The target was the cytochrome bc1 complex Rieske iron-sulfur subunit from Nocardioides.

Target sequence: MDCLSRRGLISAASVGVTGPLLVVDDAEAGSRALIRTNQVPVGGGVVIRNRRVVVTQPRAGRFRVFSAICTHQGCTVSHVADRRIVCPCHGSRYAITDGAVVAGPAPRPLPRRAFVVRRGRIFLT

Starting minibinder sequence: QYSIYELDFIKKYKNDDDEEVIMGFPIILFVTGEEAKYIADYIIKIYKSFDPNIEMEAEIRKLQ

All structures and binding outcomes described here were predicted by computation, not measured.

## Mutant 1: G24M and E57D

Binder G24, in strand 2, made a backbone hydrogen bond with target F115, while E57, in strand 3, formed a salt bridge with target R62. Relative to the starting design, the mutations weakened the predicted association. M24 kept the bond and packed on target R64 and F115, apparently displacing binder I10, and the shorter D57 lost the bridge. The starting sequence remained the working design.

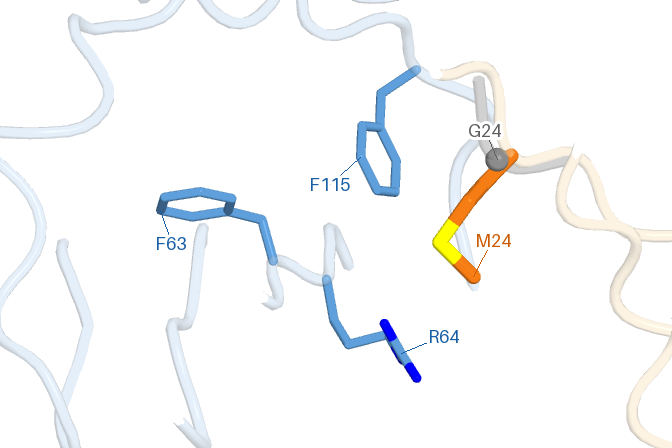
G24M beside target R64 and F115, with the old side chain gray, the new one orange and target residues blue. Only one of the repeated predictions is pictured each time, with dashes for its possible hydrogen bonds; the text follows the consensus of the predictions, so the two can differ.

## Mutant 2: D8W and M23N

Binder D8, in strand 1, formed salt bridges with target R64 and R112; M23, in strand 2, lay against target V23 and V116. Predicted affinity fell. In a shifted pose, W8 covered target R112 through F115 and N23 bonded to the F115 backbone, but binder P26 lost its packing. The new contacts probably did not repay those surrendered.

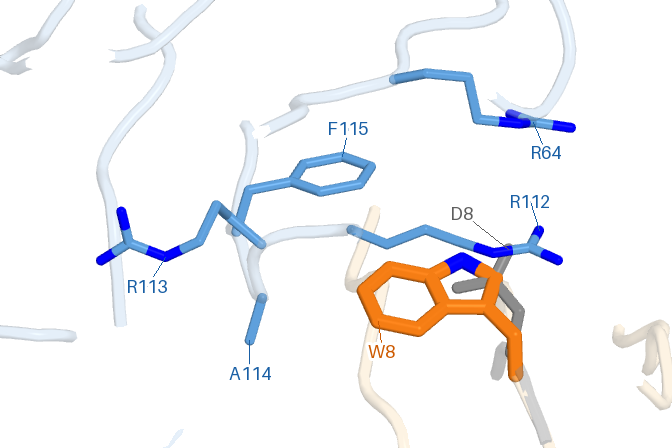
D8W with target R64 and R112 through F115.

## Mutant 3: D8E and I22M

Binder D8 bridged target R64 and R112, and I22, in strand 2, paired its backbone with target V117. With both mutations in place, the binder was predicted to underperform the working design badly. M22 kept the pairing and added packing, but E8 held only R112, and binder Y47 left target L21. The longer acid may have fitted poorly between the arginines, though neither mutation was tested alone.

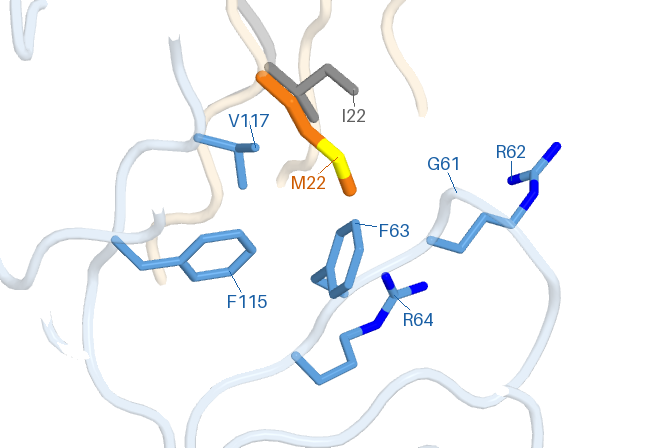
I22M near target R62 and V117.

## Mutant 4: P26D

Binder P26, in strand 2, rested on target R112 and A114. With aspartate there, binding was expected to be far poorer. No reliable pose emerged, suggesting that a charge complementary to arginine could not replace the ring's packing or its restraint on the backbone.

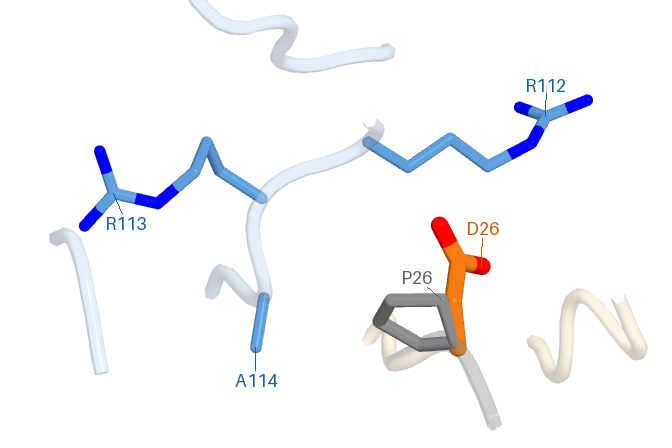
P26D overlaid on the earlier pose, beside target R112 and A114.

## Mutant 5: D8N

This mutation neutralized the binder acid that paired with target R64 and R112. The modelled mutant bound much less favorably than the working design and could not be placed with confidence. Asparagine probably gave up the salt bridges without supplying useful packing.

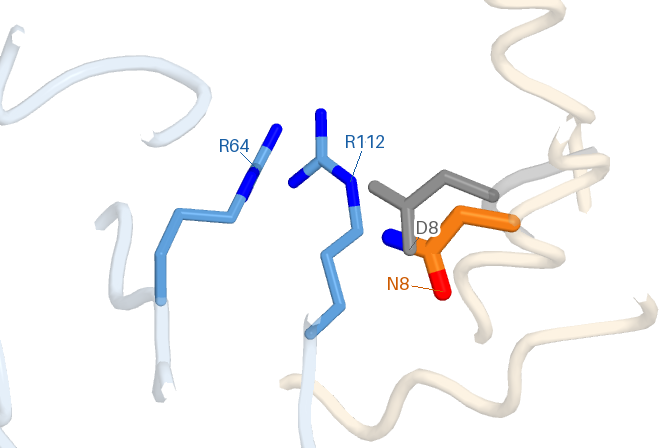
D8N overlaid on the earlier pose, beside target R64 and R112.

## Mutant 6: Y47V and R61Y

Binder Y47, in the helix, hydrogen-bonded to the backbone of target P20 and L21. Binder R61, in strand 3, bonded to the backbone of target D98 and touched P109. Together the mutations greatly weakened the predicted association, leaving no dependable pose. Lost hydrogen bonds were a possible cause, but the two effects could not be separated.

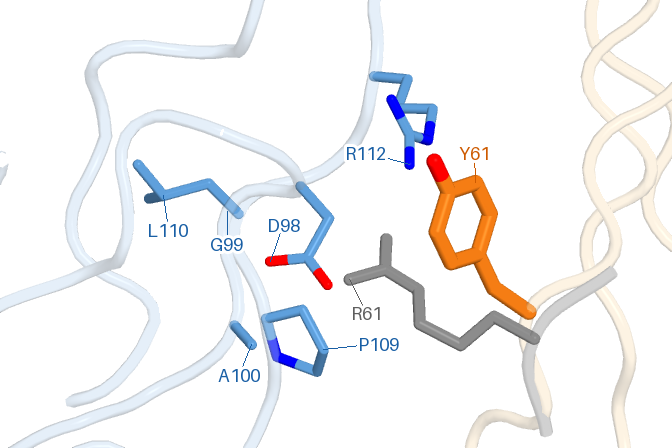
R61Y overlaid on the earlier pose, near target D98 and P109.

## Mutant 7: E6D and M23R

Binder E6, in strand 1, formed a salt bridge with target R112, and M23 touched target V23 and V116. Predicted affinity rose, and both mutations entered the working design. The pose shifted, with D6 retaining the bridge and R23 forming another to target D25. That added charge pair may have helped, although its contribution was not isolated.

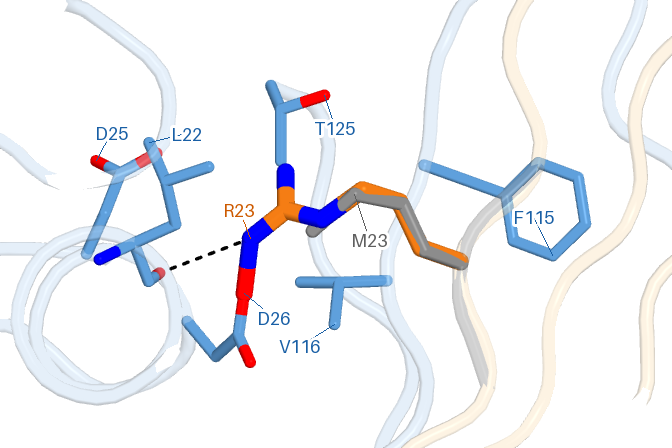
M23R near target D25 and V116, with the old binder overlaid on the new pose.

## Mutant 8: D8F

Binder D8 still paired with target R64 and R112. With phenylalanine in place, the binder was predicted to outperform the working design, and D8F was carried forward. The ring packed against target R64, R112 and F115. As the pose adjusted, binder E59 gained a salt bridge to target R112, and binder R61 a hydrogen bond to the backbone of target L110. Arginine offers a flat face and an aliphatic stem as well as charge, so aromatic packing plausibly replaced the lost bridges in a way asparagine could not.

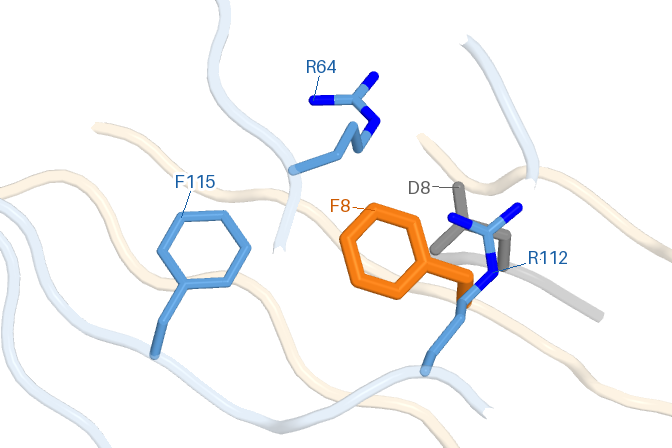
D8F among target R64, R112 and F115.

## Mutant 9: Y47F

By now binder Y47 had no persistent target contact. With its hydroxyl removed, binding was expected to be much poorer. The pose shifted, but F47 likewise found no lasting partner, so the contacts did not explain the loss.

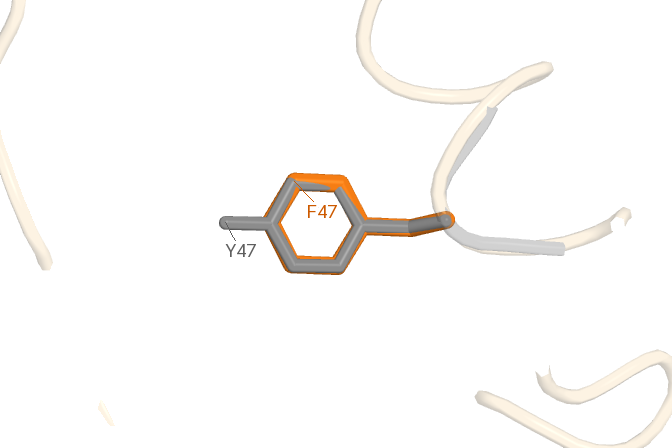
Y47F with the old binder overlaid on the new pose and no target residue close enough to draw.

## Mutant 10: V21Y and E59N

Binder V21, in strand 2, grazed target V116 through R118, while E59, in strand 3, bridged target R64 and R112. The modelled mutant bound far less favorably. It adopted a different pose, with Y21 against target I35, Q39 and V46, and N59 brushing target H79. Lost charge pairing, the bulky tyrosine or both may have driven the move.

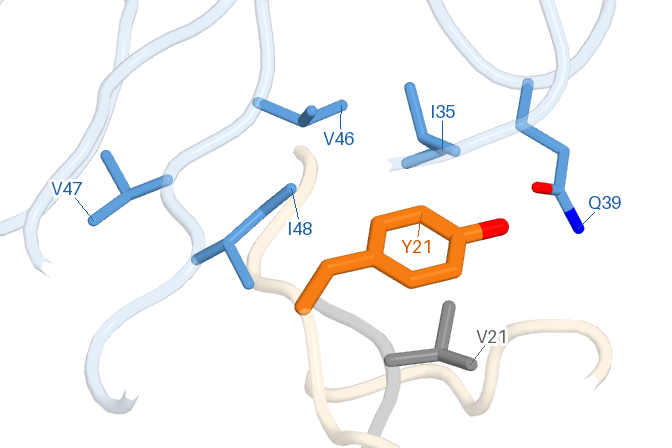
V21Y near target I35, Q39 and V46, with the old binder overlaid on the new pose.

## Mutant 11: E19W and R23K

Binder E19, in strand 2, formed a salt bridge with target R119. Binder R23 now bonded to the backbone of target D25 and lay against V116. The mutations sharply weakened the predicted association and gave no trustworthy pose. Tryptophan removed a charge and lysine has fewer hydrogen-bond donors than arginine; either could have mattered.

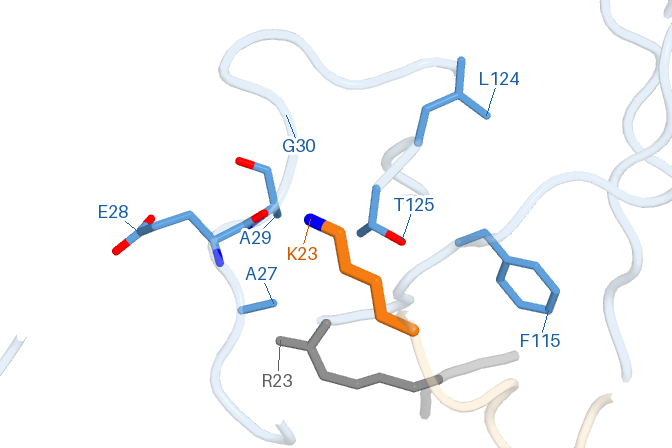
R23K overlaid on the earlier pose, near target E28, F115 and T125.

## Mutant 12: F8I and E59W

Binder F8 and E59 both engaged target R64 and R112, one by packing and the other by charge. Predicted affinity fell steeply, and the complex could not be modelled reliably. Removing the ring and the acid together probably left those arginines without suitable partners.

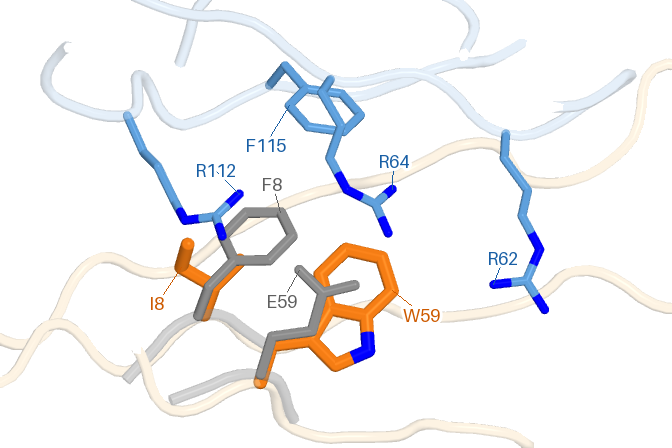
F8I and E59W overlaid on the earlier pose, near target R64, R112 and F115.

## Mutant 13: K11A and R23V

Binder K11, in strand 1, had no stable target partner, whereas R23 contacted target D25 and V116. So mutated, the binder was predicted to fall far short of the working design. The pose shifted, bringing binder V23 and Y13 onto target P20 and separating binder F8 from target R64. Losing arginine's reach was a plausible cause, though K11A could have contributed.

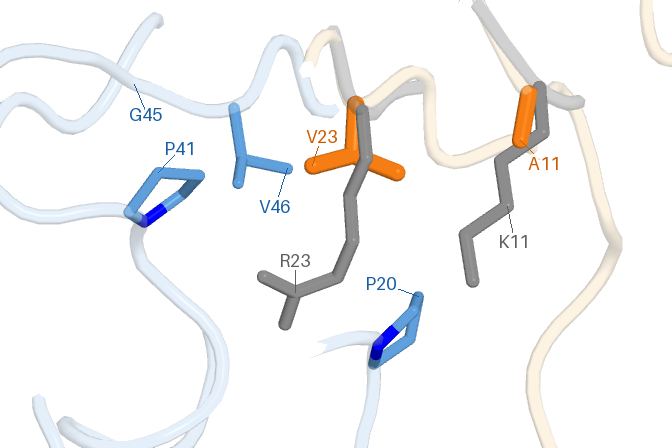
R23V and K11A with target P20, P41 and V46, the old binder overlaid on the new pose.

## Mutant 14: P26I

Binder P26 still sat against target R112 and A114. With isoleucine there, binding was expected to be far poorer, and no convincing pose was found. Since an acidic and a hydrophobic replacement had both fared badly, proline's particular shape seemed to matter.

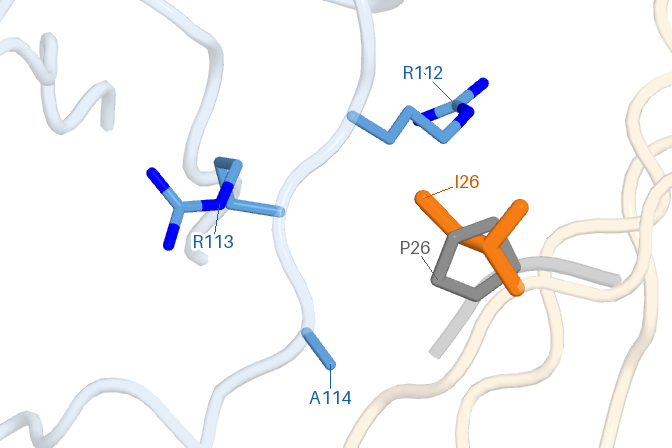
P26I overlaid on the earlier pose, beside target R112 and A114.

## Mutant 15: E57R

This mutation reversed the charge of the binder residue paired with target R62. In the calculations the mutant bound much less favorably, with no well-defined pose. Attraction to R62 had probably become repulsion.

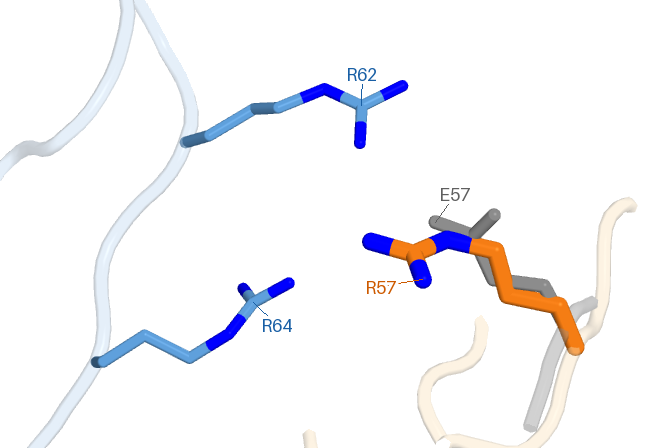
E57R overlaid on the earlier pose, near target R62 and R64.

## Mutant 16: V21E and F50I

Binder V21 only skimmed target V116 through R118, and F50, in the helix, leaned on target P20. The mutations strengthened the predicted association, and both joined the working design. E21 packed against target V116 and R118, while I50 made no lasting contact. Glutamate's length and charge may have suited this basic stretch, but no salt bridge appeared and neither mutation was tested alone.

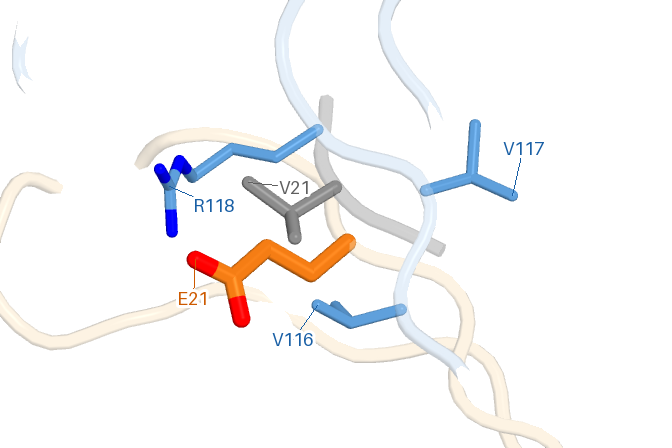
V21E beside target V116, V117 and R118.

## Mutant 17: E21D and I22V

Binder E21 lay against target V116 and R118, and I22 paired with the backbone of target V117. Predicted affinity dropped far below that of the working design. The binder relocated, with D21 bridging to target R32 and V22 pairing with the backbone of target A33. Even conservative shortening seemed enough to unsettle the original strand pairing.

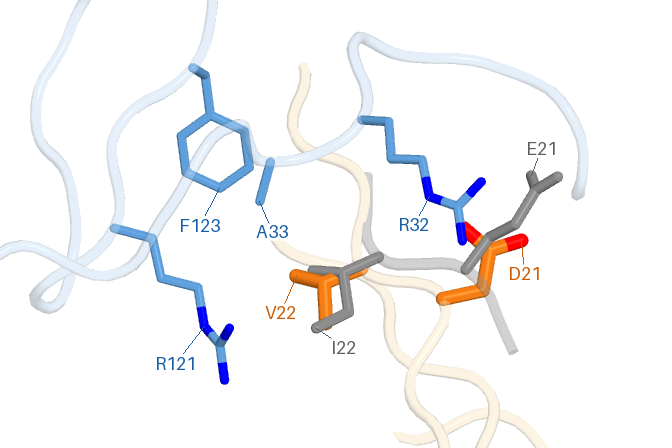
E21D and I22V near target R32, A33 and R121, with the old binder overlaid on the new pose.

## Mutant 18: F8Q

Binder F8 nestled against target R64, R112 and F115. With glutamine in place, the binder was predicted to underperform the working design by a wide margin, and its placement was uncertain. Like asparagine earlier, this neutral amide probably suffered from offering neither charge nor an aromatic face.

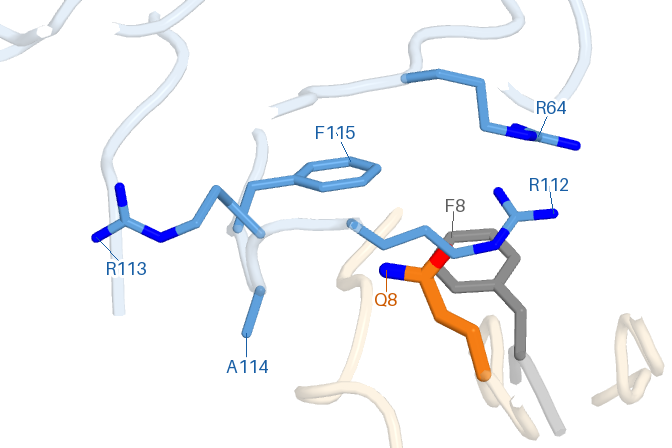
F8Q overlaid on the earlier pose, among target R64, R112 and F115.

## Mutant 19: F8V and E59R

Binder F8 packed against target R64 and R112, which E59 also held through salt bridges. With both replaced, binding was expected to be much poorer, and no credible pose remained. Valine probably covered too little surface, while R59 brought positive charge toward the target's arginines.

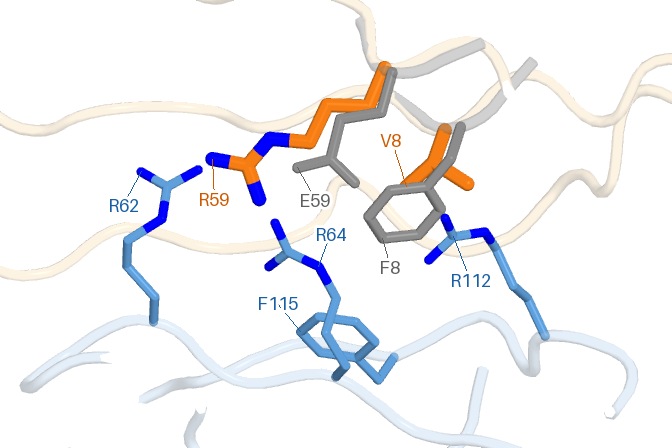
F8V and E59R overlaid on the earlier pose, near target R64, R112 and F115.

## What the predictions favored

The best design was mutant 16, which carried E6D, D8F, V21E, M23R and F50I. It was predicted to bind far better than the start, through a confidently modelled interface.

Final sequence: QYSIYDLFFIKKYKNDDDEEEIRGFPIILFVTGEEAKYIADYIIKIYKSIDPNIEMEAEIRKLQ

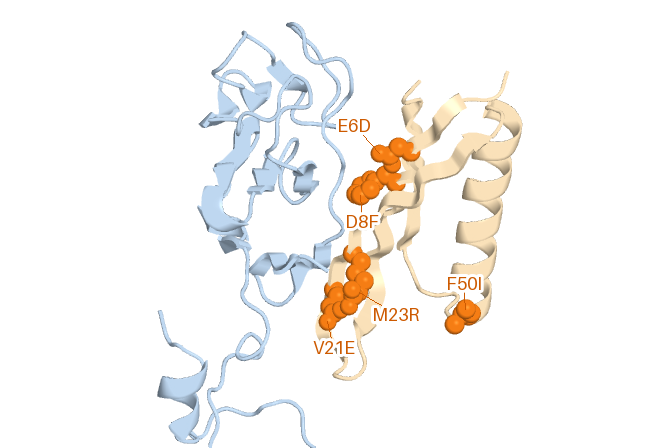
The final complex, with the target pale blue, the binder pale orange and side chains that differ from the start as orange spheres.

The predictions favored a binder strand paired with the target's, through backbone bonds from binder I22 and G24 to target V117 and F115. Along that strand, they favored proline at 26 against target R112 and A114. Long side chains at binder 21 and 23, glutamate and arginine, lay on target V116, although the support for both came from double mutants.

The target's arginines were best met by acids together with an aromatic ring. Binder D6, E57 and E59 supplied salt bridges to target R62, R64 and R112, while binder F8 packed against target R64, R112 and F115. At the margins, binder E19 touched target R119, binder R61 bonded to the backbone of target D98 and L110, and binder R61 and L63 rested on target P109.

The predictions argued most directly against neutral amides at binder position 8, positive charge at 57, replacing P26, and removing the hydroxyl of Y47 despite its lack of a steady contact. Double mutants also cautioned against small branched residues at 8 or 23, losing the acid at 59, enlarging G24, and shortening the side chains at 21 and 22.